Ranking minibinder variants against a Sphingomonadales family 19 glycoside hydrolase

The target was a glycoside hydrolase family 19 catalytic domain-containing protein from Sphingomonadales.

Target sequence: MTAKPRRALANPAAFFASLRSITGGLDQKQVNIVNAIMASAAAWPVGWLAYALATTWHEARFTPQREWGLGKGRPYAAPGKYGQPQYGRGLVQLTWDRNYEWADKALGLKGTLLKNFDLALDPVLSVRILIKGMEEGAFTGRSLSRYISDTGTHEQFVQARRIINGTDRADDIADIADKIQAALIRGGWA

Starting minibinder: LYVEVMLMLADLLDEGIKFFKGTKLEEEFLEILVEFLKDSKSAENAEEFKRFYEKFERKVEELMAR

Here is the predicted structure of the unmutated complex.
């Protein structure tokens, strides 16, 4: 297997100016998360990165956080196999014992995450969960490479919602991905 | 600065997980990792985050030397 090139922005200022226009501003913690995602996705083509950023903006506004309401009224709010509520945590809103099991194994944590689901809120782990989960198709069995070319089309972004969830808000997220892809291209992602 | 530290951290995590897997020291490595994660939550800026990373790096390197 050949080493993949490590991509970066040639013009971060141009990218972040465009991104702030899309989001209506960014604080420093949000900028740090965006930078962490891009660093961790250095092997990714622009379309994959655009979709991951669009998803994390839509789901969590670039902020690893607990699901609002802590899953109250949902079956996953109850503790399960590991004695902890299974509600969404982090950038990808990791939900259900099965997904925590996958994340623990994928990150090589030997049960450490299963003993404390709140570790999924940590920015370092949250970014790693996002990257590995989308690349491997861990959430739904569907991965980035299945749906998105190197430069993604709007329809590819619409269909890519299946990587994370069903089709709810798929067009809205695809609209965001179109804009972020343009911003990444302006920023020289290569 | 922050992006550079995050790249170094990702590399150190990958190396540490691989190096300690299946050894007597694996649990201690994971405890050091959890300590770093808890401590670094309080970082207000890239310089503070880097200092927590450097403490973590030193502990991992010391553990590898055993």
């Amino acid at each position: 297997m050949t080493a993949k090139p490590r991509r970066a922005l040639a013009n971060p200022a141009a990218f972040f100016a465009s991104l702030r226009s899309i989001t209506g501003g960014l604080d420093q913690k949000q900028v740090n998360i965006v930078n962490a995602i891009m660093a961790s996705a250095a092997a990714w083509p622009v379309g994959w990165l655009a979709y991951a950023l669009a998803t994390t903006w839509h789901e969590a506004r670039f902020t690893p956080q607990r699901e609002w309401g802590l899953g109250k009224g949902r079956p996953y709010a109850a503790p399960g196999k590991y004695g902890q509520p299974q509600y969404g945590r982090g950038l990808v809103q990791l939900t259900w014992d099965r997904n925590y099991e996958w994340a623990d194994k994928a990150l090589g944590l030997k049960g450490t995450l299963l003993k404390n689901f709140d570790l999924a809120l940590d920015p370092v782990l949250s970014v790693r969960i996002l990257i590995k989960g989308m690349e491997e198709g861990a959430f739904t069995g569907r991965s980035l490479s299945r749906y998105i070319s190197d430069t993604g089309t709007h329809e590819q972004f619409v269909q890519a919602r299946r990587i994370i969830n069903g089709t709810d808000r798929a067009d809205d997220i695809a609209d965001i991905a179109d804009k972020i892809q343009a911003a990444l291209i302006r920023g020289g992602w290569a | 600065l922050y992006v550079e530290v995050m790249l170094m951290l990702a590399d150190l995590l990958d190396e540490g997980i691989k190096f300690f897997k299946g050894t007597k020291l694996e649990e201690e490595f994971l405890e050091i990792l959890v300590e770093f994660l808890k401590d670094s939550k309080s970082a207000e800026n890239a310089e503070e985050f880097k200092r927590f990373y450097e403490k973590f790096e030193r502990k991992v390197e010391e553990l590898m030397a055993r």

Nothing here was measured at the bench; the structures and the effects on binding were all computed predictions.

The first candidate carried Y2Q, in helix 1 of the binder, where Tyr2 had rested against the target's Asn32. The prediction: a far worse binder than the starting design, which remained the baseline. The variant could not be placed reliably on the target. Glutamine is polar and flexible, and it probably could not replace the broad, flat surface of the aromatic ring.

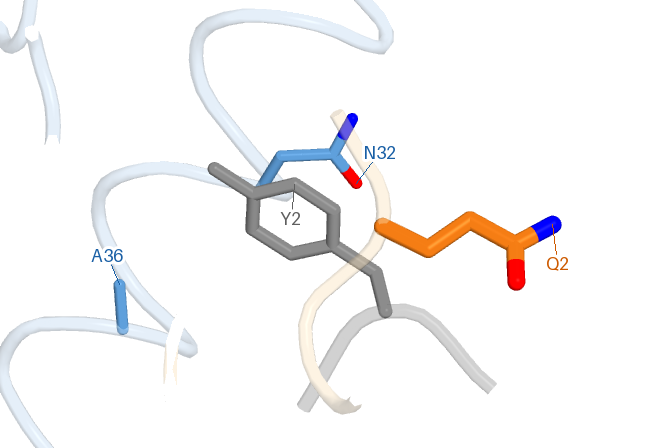
Y2Q near target Asn32 and Ala36, with the old side chain in gray, the new one in orange and target residues in blue. The close-ups each come from a single predicted structure, whose polar contacts are dashed; only those that persist from model to model count as bonds in the text.

Further along helix 1, I17Q replaced an isoleucine that lay against Gly108, in a target loop. The predicted effect on binding was detrimental, and the mutation was dropped. No dependable binding arrangement emerged. Glycine leaves the neighboring backbone exposed, and a compact hydrophobic side chain likely covered that patch better than an amide that needs hydrogen-bond partners.

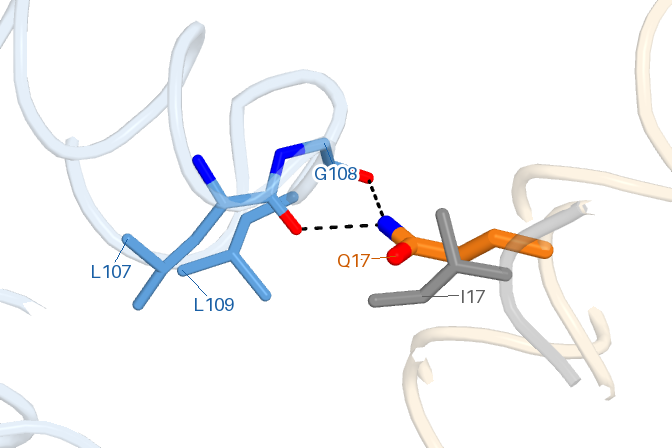
I17Q beside target Leu107, Gly108 and Leu109.

A10D changed a helix 1 alanine that only grazed the target's Arg128. Computationally, this candidate bound very unfavorably compared with the baseline, and it was set aside. An aspartate near an arginine might suggest a salt bridge, but there was no trustworthy complex in which to look for one. Crowding, the cost of stripping water from a charge and aspartate's low helix propensity could all have contributed.

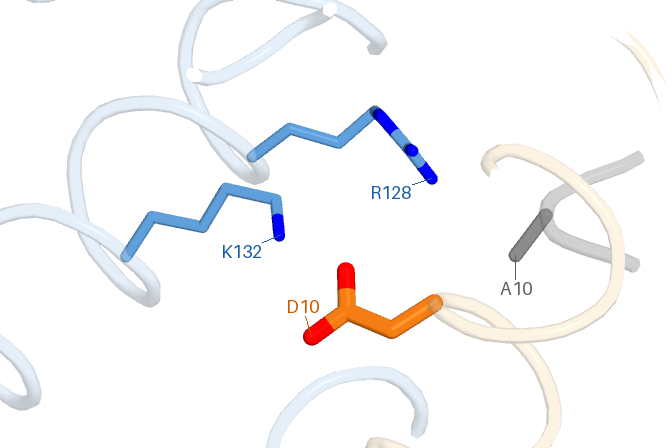
A10D superimposed on the baseline's pose, with target Arg128 and Lys132.

A10K put the opposite charge on the same binder position, where alanine had brushed target Arg128. The modelled result: a worse binder, also discarded. Its placement was again uncertain. Repulsion from the arginine was plausible, but since both charges fared badly, the simpler inference was that this position suited a small, uncharged residue.

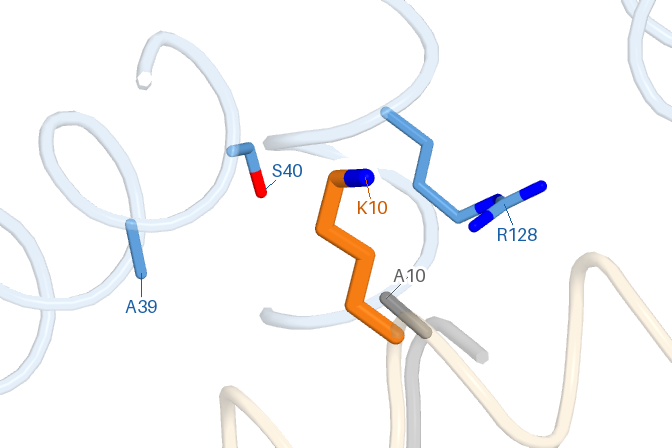
A10K with target Ala39, Ser40 and Arg128.

In helix 2, E26D shortened a glutamate that both leaned on the target's Lys110 and formed a salt bridge with it. The effect on computed binding was strongly detrimental, so Glu26 stayed. The candidate had no well-defined bound position. Because the charge was unchanged, the loss probably came from aspartate's shorter reach or its poorer fit in a helix.

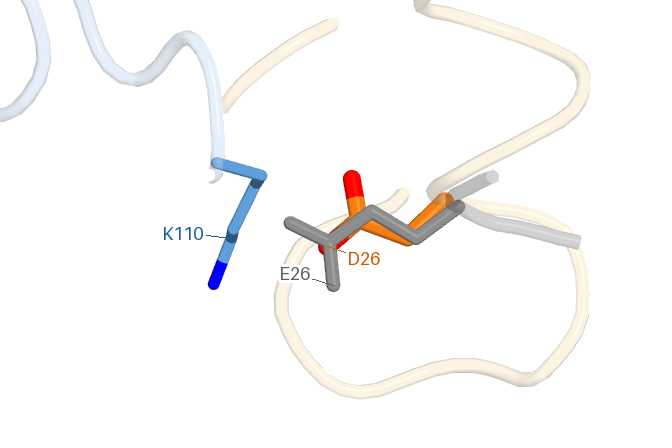
E26D next to target Lys110.

L9S exchanged a helix 1 leucine, which touched the target's Val124, for a small polar residue. In the model, this candidate bound far more favorably than the baseline and took its place. Ser9 still touched Val124. Elsewhere, binder Met6 gained contact with target Pro123, binder Phe36 reached Val124, and the backbone of binder Ala10 hydrogen-bonded to target Arg128, while binder Leu13 lost its contact with that arginine. Leucine had probably been too bulky, keeping the surrounding surfaces from settling together.

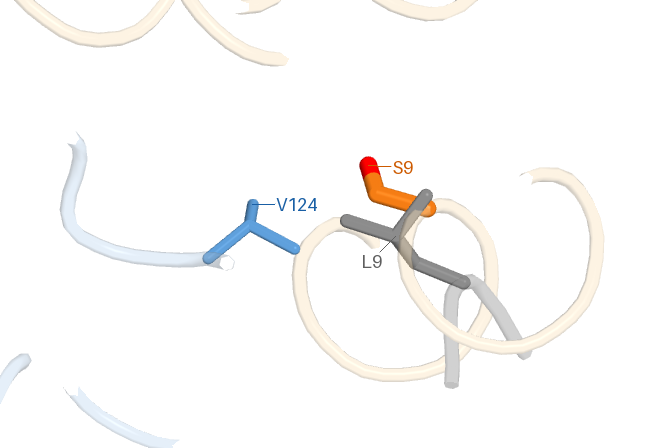
L9S beside target Val124.

With Ser9 now in place, S40I altered the binder's Ser40, a helix 2 residue that hydrogen-bonded to the target's Asp122. The prediction: a much worse binder, which was not kept. No reliable complex was obtained. Isoleucine removed the hydroxyl and put a branched hydrocarbon beside a carboxylate, so either the lost bond or the added bulk could have been responsible.

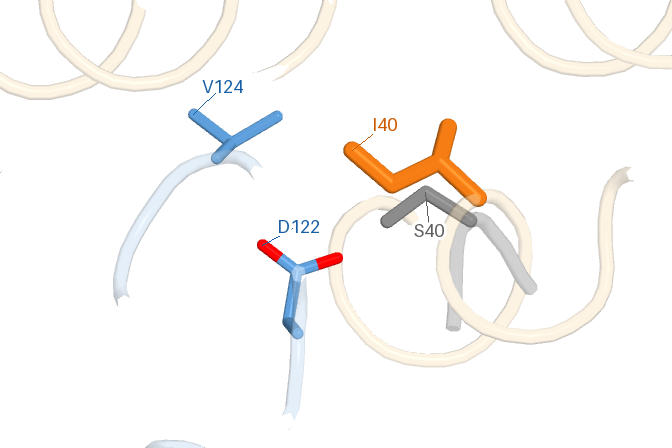
S40I overlaid on the baseline's pose, with target Asp122 and Val124.

L37N replaced a helix 2 leucine nestled among the target's Leu119, Asp122 and Leu125. Its predicted effect on binding was severely detrimental, and the baseline stood. The new contacts were too uncertain to read. Asparagine branches much as leucine does but is polar, so it likely made a poor partner for the target's leucines.

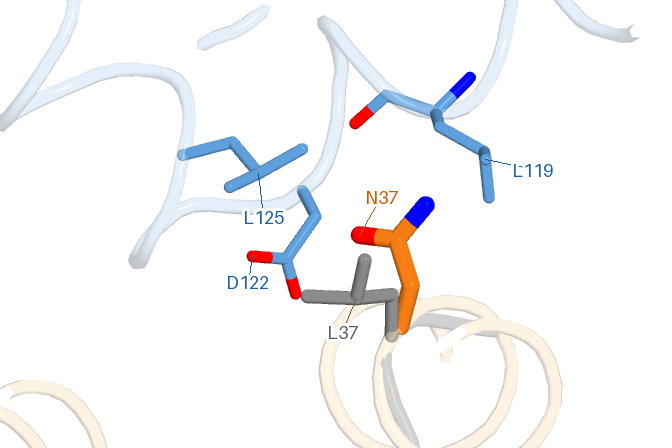
L37N placed on the baseline's pose, with target Leu119, Asp122 and Leu125.

S9V returned to binder position 9, where serine sat against target Val124. Computationally, the valine candidate bound far less favorably than the baseline, and Ser9 was retained. Val9 still met Val124, but binder Phe36 no longer did. The backbone hydrogen bond from binder Ala10 to target Arg128 also disappeared, as did the contact between binder Lys41 and target Asp122. With leucine and valine both well behind serine, the site seemed to lack room for a branched hydrophobic side chain.

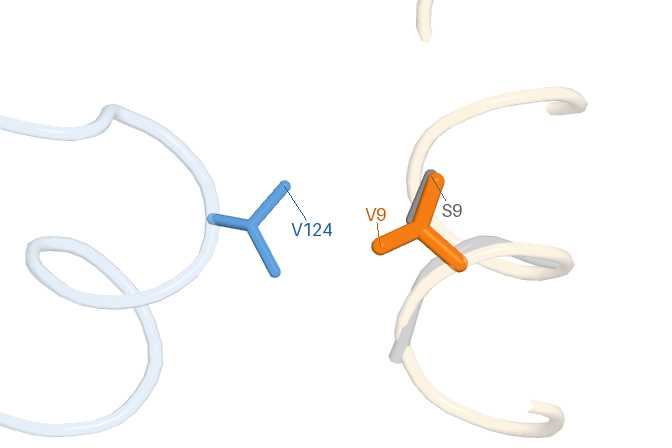
S9V beside target Val124.

L37K put lysine in place of the binder leucine that contacted target Leu119, Asp122 and Leu125. The computed result: a far worse binder, so Leu37 stayed. The model found no convincing way to dock it. Lysine could in principle have paired with Asp122, but this result and the asparagine one together suggested that hydrophobic packing mattered more here.

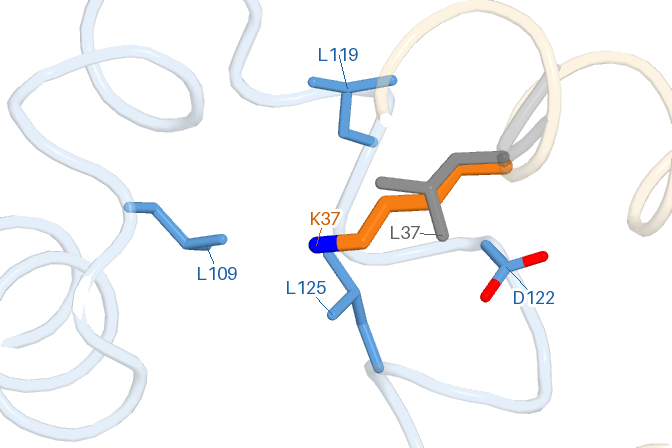
L37K superimposed on the baseline's pose, with target Leu109, Leu119, Asp122 and Leu125.

M6W enlarged a helix 1 methionine that lay across the target's Ala36, Pro123 and Val124. The effect on predicted binding was about neutral, and the baseline kept Met6. Trp6 touched target Ala36, Ser40, Val124, Val127 and Arg128 and hydrogen-bonded to the backbone of Pro123. However, binder Ser9 and Phe36 both came away from Val124, and binder Ala10 lost its backbone bond to Arg128. The large ring apparently gained about as much as it cost its neighbors.

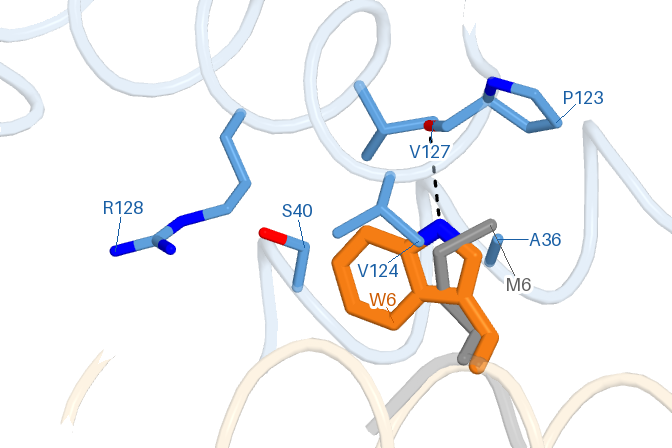
M6W among target Ala36, Ser40, Pro123, Val124, Val127 and Arg128.

S40A removed only the hydroxyl through which binder Ser40 bonded to target Asp122. In the model, this candidate bound much less favorably than the baseline and was dropped. It could not be positioned with any certainty. Alanine adds no bulk and suits helices, so the missing hydrogen bond was the likeliest explanation common to this mutation and S40I.

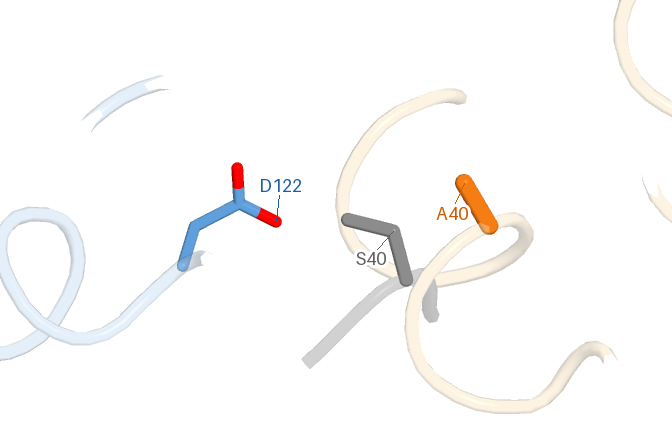
S40A next to target Asp122.

Near the start of helix 1, V3A trimmed a valine that rested on the target's Asn35. The prediction: a better binder, which became the baseline, now carrying L9S+V3A. Ala3 kept the Asn35 contact, and the neighboring binder Tyr2 gained one with target Ala36. The smaller side chain may have let this end of the helix sit closer, and alanine's higher helix propensity may also have helped.

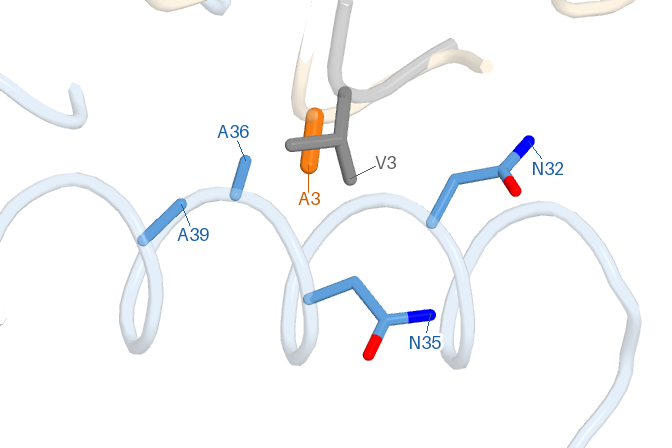
V3A with target Asn32, Asn35, Ala36 and Ala39.

E44D shortened a glutamate in a binder loop that formed a salt bridge with the target's Lys29. The modelled effect on binding was essentially neutral, and Glu44 was kept. Asp44 made the same salt bridge. A loop can probably adjust to a shorter side chain more easily than a helix can, which would explain the contrast with E26D.

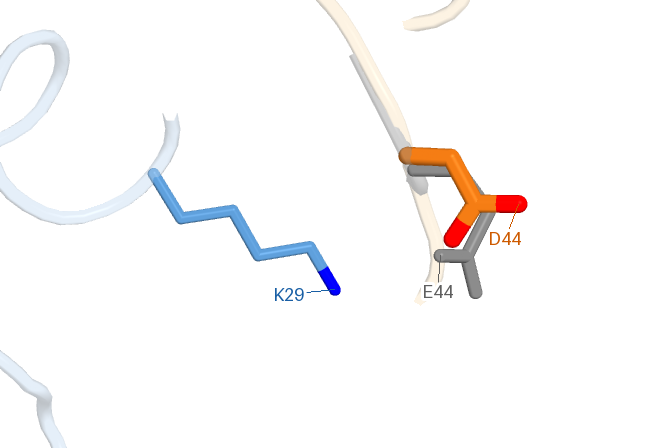
E44D next to target Lys29.

M6A cut back the binder methionine that contacted target Ala36, Pro123 and Val124. Computationally, this candidate bound unfavorably compared with the baseline, and it went no further. Ala6 made only glancing contact with Ala36 and Val124. Given that tryptophan had been tolerated, the position seemed to need enough hydrophobic bulk to span this patch between target helices.

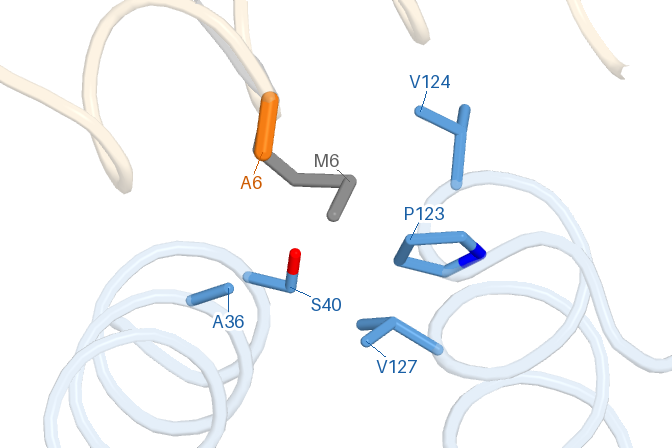
M6A among target Ala36, Ser40, Pro123, Val124 and Val127.

In helix 2, K41I replaced a lysine that lay against the target's Leu121. The predicted effect on binding was favorable, and the mutation joined the baseline. Ile41 touched both Leu121 and Asp122 on the target. Further away, binder Glu26 regained its salt bridge with target Lys110, which the preceding baseline had lacked. Isoleucine was probably a better hydrophobic partner for the leucine, though the local contacts did not explain the distant change.

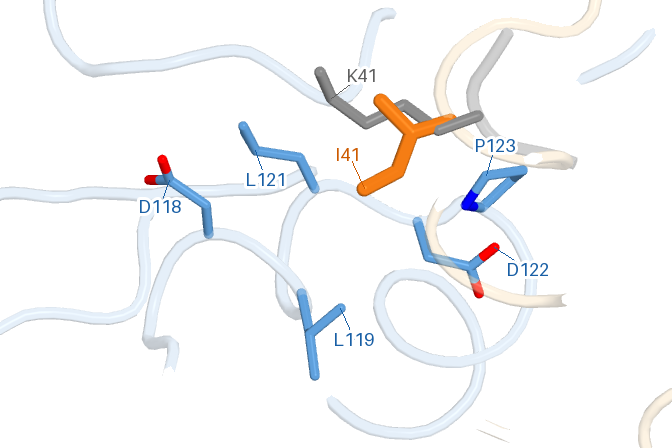
K41I with target Asp118, Leu119, Leu121, Asp122 and Pro123.

K38L changed another helix 2 lysine, which only skimmed the target's Asn116 and Leu119. The computed result: no appreciable change in binding, so Lys38 stayed. Leu38 did settle against target Leu119, but the position probably lay too near the rim of the interface for that contact to add much.

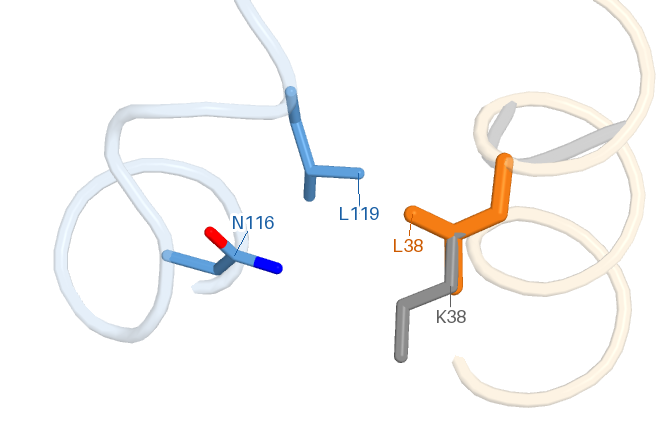
K38L beside target Asn116 and Leu119.

The best design overall carried V3A+L9S+K41I. It had a confidently modelled interface and was predicted to bind far better than the starting design.

Final sequence: LYAEVMLMSADLLDEGIKFFKGTKLEEEFLEILVEFLKDSISAENAEEFKRFYEKFERKVEELMAR

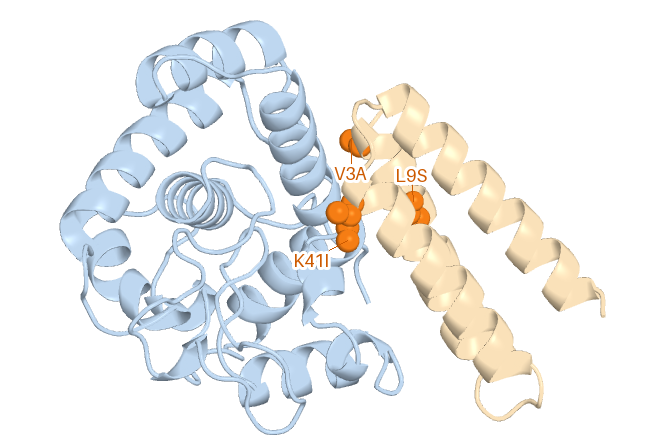
The whole final complex, with the target in pale blue, the binder in pale orange and the side chains changed by V3A+L9S+K41I as orange spheres.

For this target, the predictions favored a binder whose first two helices fitted closely around target Val124 and its neighbors. Binder position 6 needed a sizable hydrophobic side chain, with methionine and tryptophan about equal, and position 37 preferred leucine against target Leu119 and Leu125. Isoleucine suited position 41, beside target Leu121, and position 17, over target Gly108, while binder Tyr2 covered target Asn32, Ile33 and Ala36. Binder Leu7, Leu30, Val34, Phe36 and Phe49 also lined the final interface but were never varied. Among these larger residues, the predictions favored small ones: alanine at 3, serine at 9 and alanine at 10.

The polar contacts that appeared to matter most were the hydrogen bond from binder Ser40 to target Asp122 and the pairing of binder Glu26 with target Lys110. Either acidic residue served at binder position 44, opposite target Lys29, and the salt bridge from binder Asp14 to target Arg128 went untested. The changes to avoid, by these predictions, were branched hydrophobic residues at 3 or 9, a charge at 10, glutamine at 2 or 17, a polar or charged residue at 37, a very small one at 6, a shorter acid at 26 and loss of the hydroxyl at 40.